Side-chain changes in a minibinder against a Bacteroidota 8-oxo-dGTP diphosphatase

The target is an 8-oxo-dGTP diphosphatase from an unclassified Bacteroidota bacterium, a type of enzyme that hydrolyses oxidised guanine nucleotides. The site is made mostly of loops, with some strand and helix residues, and mixes aromatic side chains with charges of both signs. The binder is a 71-residue minibinder with four helices. All the structures and binding effects described here are computed, and none has been measured.

Target sequence: MGEPETFPVVSKRKPVPHRTVAVGLVRDAEGRYLIQRRPEDAMLGGLWEFPGGKVEPGESPGEACRRELAEELGIEVAVGDEIARVDHAYSHFTVTLHAFRCEHASGAPRHEADEPIRWVPASAFDDYAFPRANRKILDALAEAERQPGLF

Starting binder sequence: GDEEFMEDVISWVVYTFGGVFSRRRLRSWASLIAKAMRDPRLREELYRVYDGAEDDEELYRKLSRFLDAIA

Backbone model:
Amino acid sequence: MGEPETFPVVSKRKPVPHRTVAVGLVRDAEGRYLIQRRPEDAMLGGLWEFPGGKVEPGESPGEACRRELAEELGIEVAVGDEIARVDHAYSHFTVTLHAFRCEHASGAPRHEADEPIRWVPASAFDDYAFPRANRKILDALAEAERQPGLF
Amino acid sequence: GDEEFMEDVISWVVYTFGGVFSRRRLRSWASLIAKAMRDPRLREELYRVYDGAEDDEELYRKLSRFLDAIA
């Protein structure tokens, strides 16, 4: 297609639905971060993501982060600061991702054999393919690690 | 590009149906989208379906029909 990196938000003059998602940058005692491969990704060469899910009505993004990690992975975390808020426009919807620094407190992450998870140091993130919205989160984490007073 | 387009389509599926579709159904749709992207004729049709839809209901109906036809 040769399109720019972002799509027009209102290209068809109809409003598109908006999704609010919370993800956890879950760090272990060794300073590694938990990533998982998206269920649909065998055809994309192994796209990875930070775990999380949709924010439901009546809950904050931080609450959604904790809930989704418990429900999907069976882990308990201490949810810390939001280090990134990323707005991204796709052709048919927009998304806001709220990324929280999380410390792994307990539980071994559950996964199916065809949905792998990995604990990886931030220095290795460039070895993994992430969706574009998640890559913006990686950029924010790298900046936060260099200059703690920035988002 | 085709990679960005495929990410866009798959992201729409995941963010729209991630609490509705089973994980197996999500994987099936992603596999079929990738299959379509490997064949130039199917790829062109997928572009038309995706870019031409005006809302989620229309996109779901058309995409579902397209993916069923190539399954």

In the starting model, binder helix 1 lies along the target's Y90 to F93 loop and also reaches target R19, L44 and R132. Helix 2 meets the target around P39 and E40 and brings arginines to target D114 and E115, while helices 3 and 4 touch target H92. Each mutant is compared with the working design, meaning the best one up to that point.

1. A to E at position 34, in binder helix 2, gives a much poorer predicted binder. The alanine has no consistent contact with the target, and the glutamate version cannot be placed with confidence. The position lies near target E40, D41 and L44, so a longer, negative side chain may be both crowded and repelled. The alanine stays.

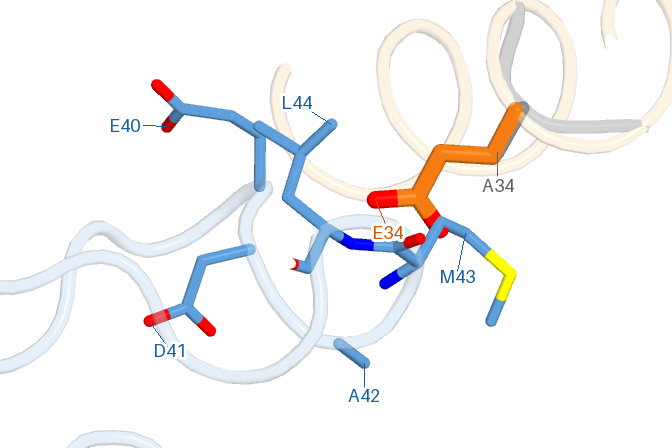
A to E at position 34, overlaid on the earlier design's pose, with the old side chain gray, the new one orange and target residues E40 to L44 blue. Only one of the repeated predictions is pictured each time, with dashes for its possible hydrogen bonds; the discussion ignores those that don't recur across predictions.

2. With Y to W at position 47, in helix 3, the design is much less likely to bind, by the model. The tyrosine does not steadily touch the target, so lost contacts cannot explain why the mutant has no reliable pose. The larger ring might disturb the binder's own packing. The mutation is dropped.

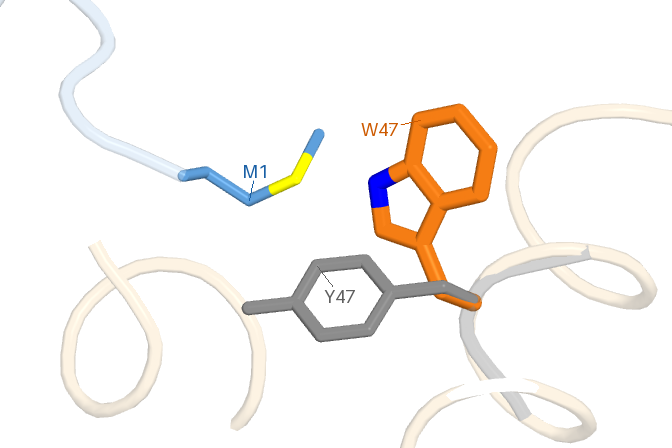
Y to W at position 47, overlaid on the earlier design's pose, with target M1.

3. S to N at position 11, in helix 1, makes the modelled interaction weaker. The serine sits against the rings of target Y90 and F93, whereas with asparagine the binder's placement becomes uncertain. There is probably little room for a larger polar group beside those rings. Serine is retained.

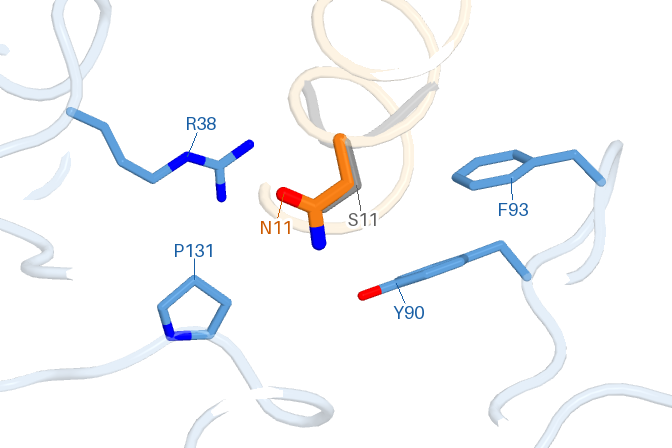
S to N at position 11, superimposed on the earlier pose, among target R38, Y90, F93 and P131.

4. E to Y at position 4, near the start of helix 1, gives a better predicted binder. The glutamate forms a salt bridge with target R132, and the tyrosine rests against that same arginine instead. An exposed salt bridge is often worth little because water competes for both charges, and an aromatic face may suit the flat guanidinium group better. Binder R27 also gains contact with target E115. Y4 joins the working design.

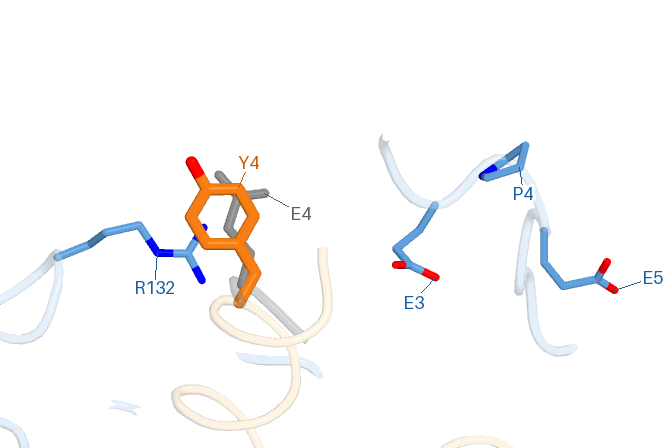
E to Y at position 4, with target R132, E3, P4 and E5.

5. Y to W at position 15, in helix 1, is predicted to be harmful. The tyrosine nestles against target V21, F93 and L97, with a backbone hydrogen bond to target R19. Tryptophan keeps V21 and F93 and reaches target K54, but loses L97 and the hydrogen bond. Further away, binder R23 and R27 lose their contacts with target E115, and binder D56 loses a salt bridge with target R19. Such scattered losses suggest that the bulkier ring shifts the whole binder. Tyrosine stays.

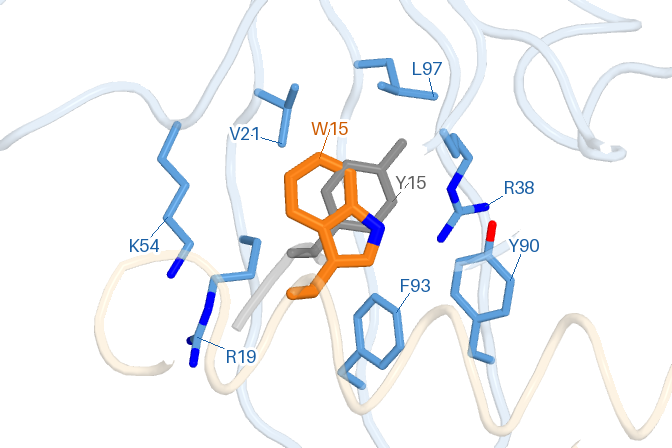
Y to W at position 15, with target residues including R19, V21, K54, F93 and L97.

6. The mutant with W to Y at position 12, also in helix 1, is a poorer predicted binder. The tryptophan lies against target F93, and no trustworthy complex emerges with tyrosine. Being aromatic is apparently not enough here, perhaps because the broad indole covers nonpolar surface that a phenol cannot. The working design keeps W12.

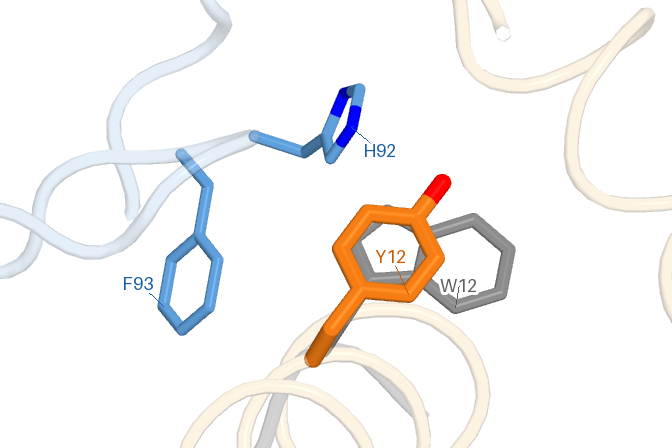
W to Y at position 12, beside target H92 and F93.

7. With S to D at position 11, the modelled interaction gets much weaker. In the current working design, the serine hydrogen bonds to target R38 as well as touching Y90 and F93. Aspartate could in principle pair with that arginine, yet the mutant has no dependable pose. Both asparagine and aspartate lose here, which points to a size limit, and burying a charge beside aromatic rings may account for the heavier penalty. Serine again stays.

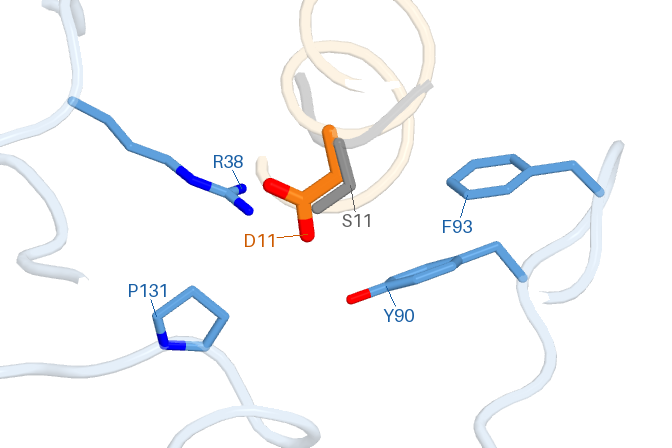
S to D at position 11, overlaid on the earlier pose, with target R38, Y90, F93 and P131.

8. Y to Q at position 50, in helix 3, is predicted to be very harmful. The tyrosine leans on target S91 and H92 and has a backbone hydrogen bond to H92. With glutamine, the model cannot settle on a binding arrangement. Glutamine has the same backbone atoms, so the likely loss is the rigid ring that supports this target loop. The mutation is discarded.

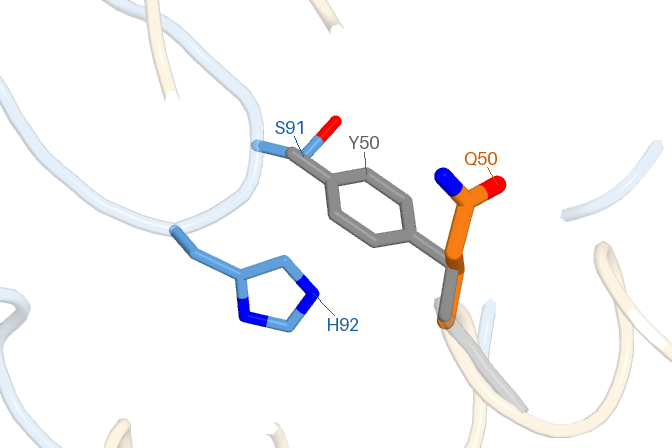
Y to Q at position 50, superimposed on the earlier pose, next to target S91 and H92.

9. L to V at position 59, in helix 4, leaves the design less likely to bind, by the model. Both side chains touch target H92, and binder D56 even gains contact with target P17, so the contacts do not explain the result. Valine is shorter and less favorable in a helix, and either could matter. Leucine remains.

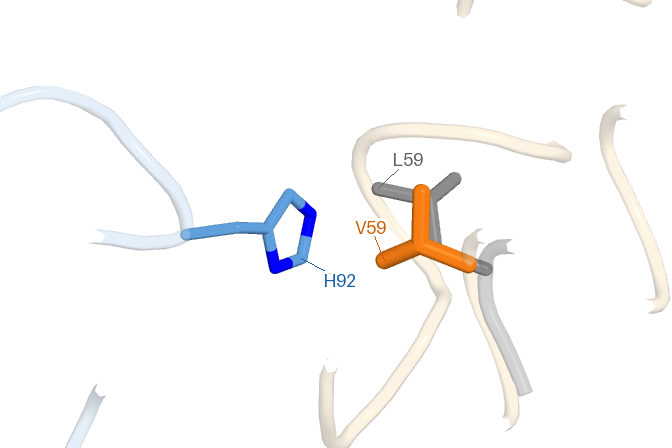
L to V at position 59, with target H92.

10. Y to V at position 50 produces a much poorer predicted binder. The tyrosine's contacts with target S91 and H92 again give way to an uncertain pose. A small hydrophobic residue thus loses heavily, as the flexible polar one does, which suggests that the position needs the reach and flat surface of the ring. Y50 is kept.

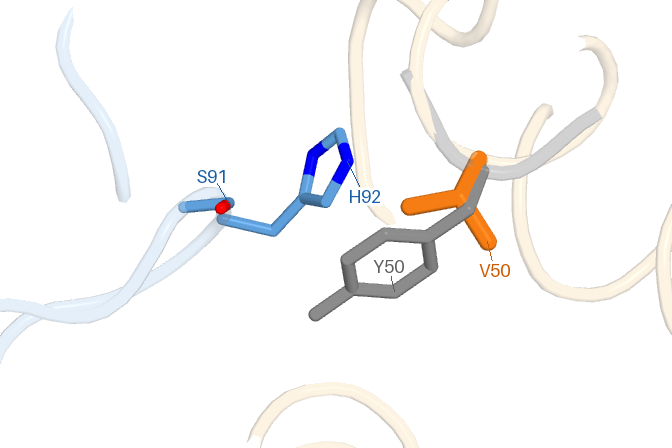
Y to V at position 50, overlaid on the earlier pose, with target S91 and H92.

11. D to V at position 8, in helix 1, makes the modelled interaction much weaker. The aspartate fits against target Y90 and S91 and hydrogen bonds to both the backbone and the side chain of S91. The valine mutant cannot be positioned reliably. Its side chain has no hydrogen bond acceptor, so it would probably cover those polar groups without satisfying them. Aspartate stays.

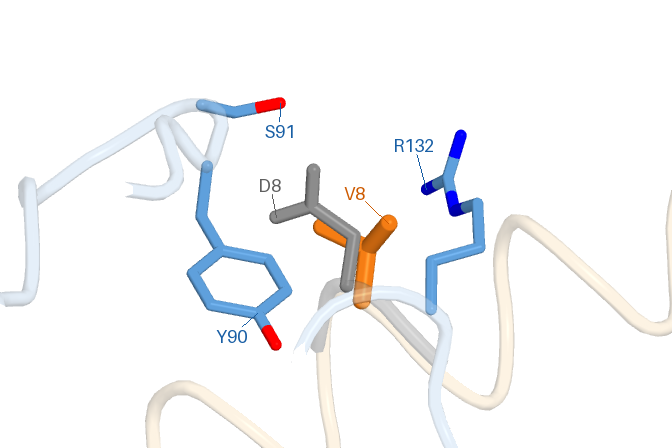
D to V at position 8, superimposed on the earlier pose, with target Y90, S91 and R132.

12. D to T at position 8 is predicted to be very harmful as well. Threonine has a hydroxyl, but it too leaves the binder without a convincing pose. The bonds to target S91 seem to need the shape or charge of the carboxylate. Valine and threonine are also both branched at the beta carbon, so a cost to the helix cannot be excluded. D8 is retained.

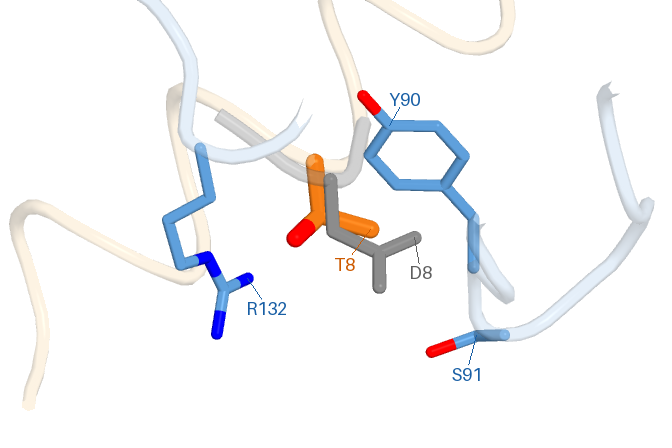
D to T at position 8, overlaid on the earlier pose, near target Y90, S91 and R132.

13. After R to I at position 38, in binder helix 2, the design is far less likely to bind, by the model. This binder arginine forms a salt bridge with target D41, and the isoleucine mutant has no well-defined placement. Isoleucine lacks both the charge and the length to make that pairing, which plausibly loosens this end of the helix. The arginine stays.

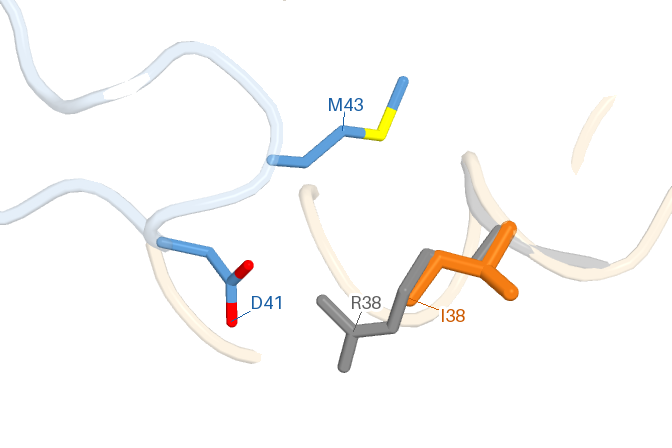
R to I at binder position 38, superimposed on the earlier pose, with target D41 and M43.

14. With V to L at position 14, in helix 1, the modelled interaction gets stronger. Valine makes no lasting target contact, whereas leucine reaches target R38 and P39. The longer side chain probably fills a gap beside the proline ring and the arginine's nonpolar stem, and leucine also suits a helix better. The gain comes despite the loss of a salt bridge between binder D55 and target K14. L14 is carried forward with Y4.

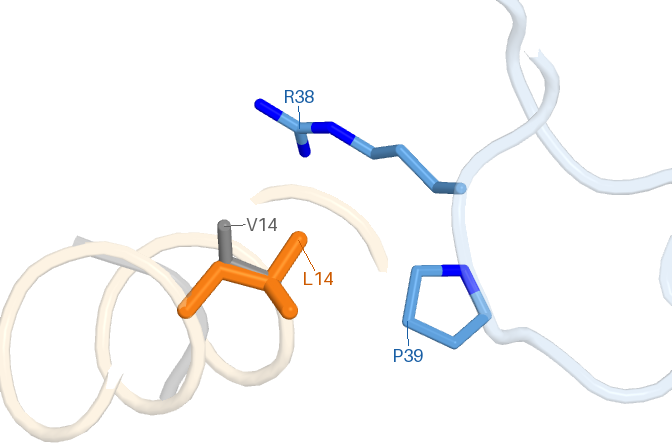
V to L at position 14, with target R38 and P39.

15. R to Y at position 27, in helix 2, gives a poorer predicted binder. The arginine lies against target E115 and forms a salt bridge with it. Tyrosine still touches E115, hydrogen bonds to it and adds contact with target P39, but the charge pairing is gone. Positive charge appears to be worth more than extra packing beside this acidic loop. R27 is kept.

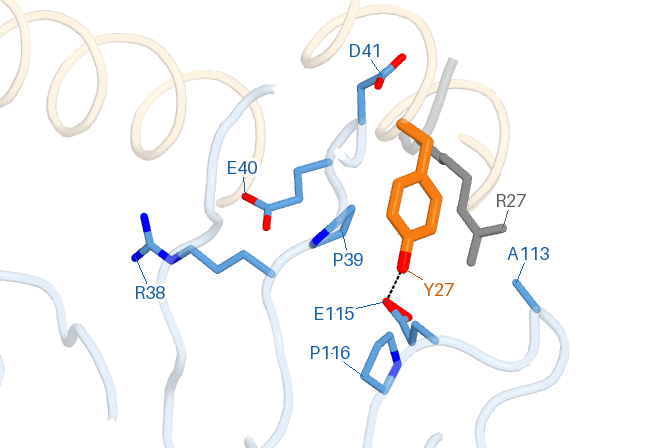
R to Y at position 27, with target residues including P39, E40 and E115.

16. F to L at position 17, in helix 1, is predicted to be very harmful. Neither residue makes consistent contact with the target, and the only change elsewhere is that binder R27 now touches target P39. The interface offers no explanation, though the phenylalanine may help hold the binder's helices in place. The mutation is dropped.

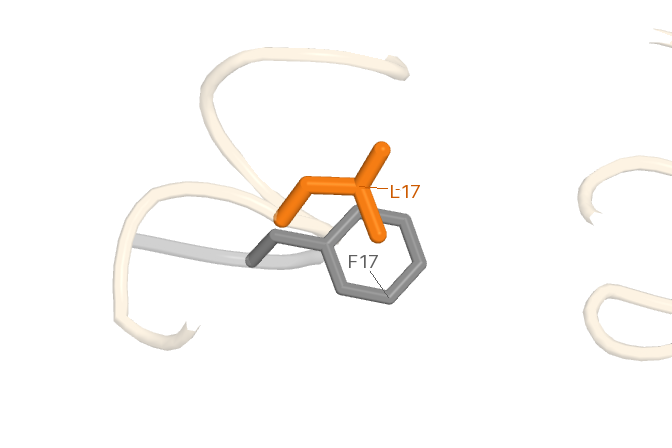
F to L at position 17, with no target residue near enough to be drawn.

17. D to E at position 56, in helix 4, is predicted to be helpful. Glutamate preserves the aspartate's salt bridge with target R19 and adds contact with target P17. Its extra methylene presumably lets it lie along the proline while keeping the charges paired. Binder R27 also gains contact with target P39, but that happens in the unfavorable position 17 mutant too, so it is a doubtful explanation. E56 enters the working design.

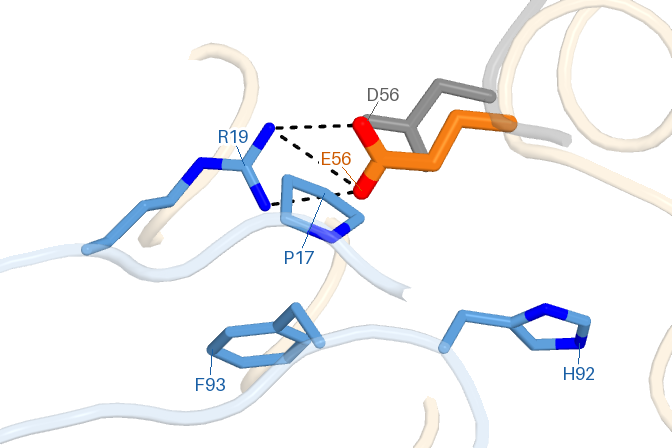
D to E at position 56, with target P17, R19, H92 and F93.

The best design overall combines E to Y at position 4, V to L at position 14 and D to E at position 56. It is a much better predicted binder than the starting design, and its interface is modelled with confidence.

Final binder sequence: GDEYFMEDVISWVLYTFGGVFSRRRLRSWASLIAKAMRDPRLREELYRVYDGAEDEEELYRKLSRFLDAIA

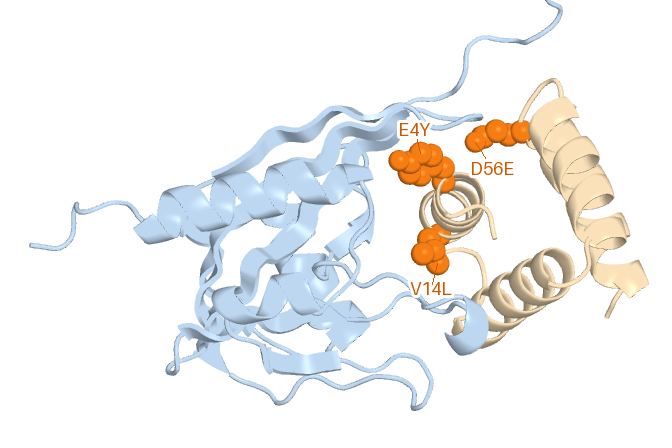
The whole final complex, with the target pale blue, the binder pale orange and the side chains that differ from the start shown as orange spheres.

The predictions favor a binder that fits closely around the target's Y90 to F93 loop. That means an aspartate at position 8 to hydrogen bond with target S91, and a small serine at 11 against target Y90 and F93. Around them, the preferred residues are tryptophan at 12 on target F93, tyrosine at 15 against target V21 and F93, and tyrosine at 50 with leucine at 59 on target H92. Beyond this loop, predicted binding benefits from an aromatic ring at position 4 beside target R132 and a leucine at 14 that reaches target R38 and P39. It also favors complementary charges: arginine at 27 for the acidic loop carrying target D114 and E115, arginine at 38 for target D41, and glutamate at 56 for target R19.

On the same predictions, the changes to avoid are a larger side chain at 11, an acid at 34, loss of the arginine at 27 or 38, a beta-branched residue at 8 or 59, and removal of the ring at 50. Swapping tyrosine and tryptophan at 12 or 15 is also disfavored, and binder F17 and Y47 are best kept even though neither makes steady contact with the target.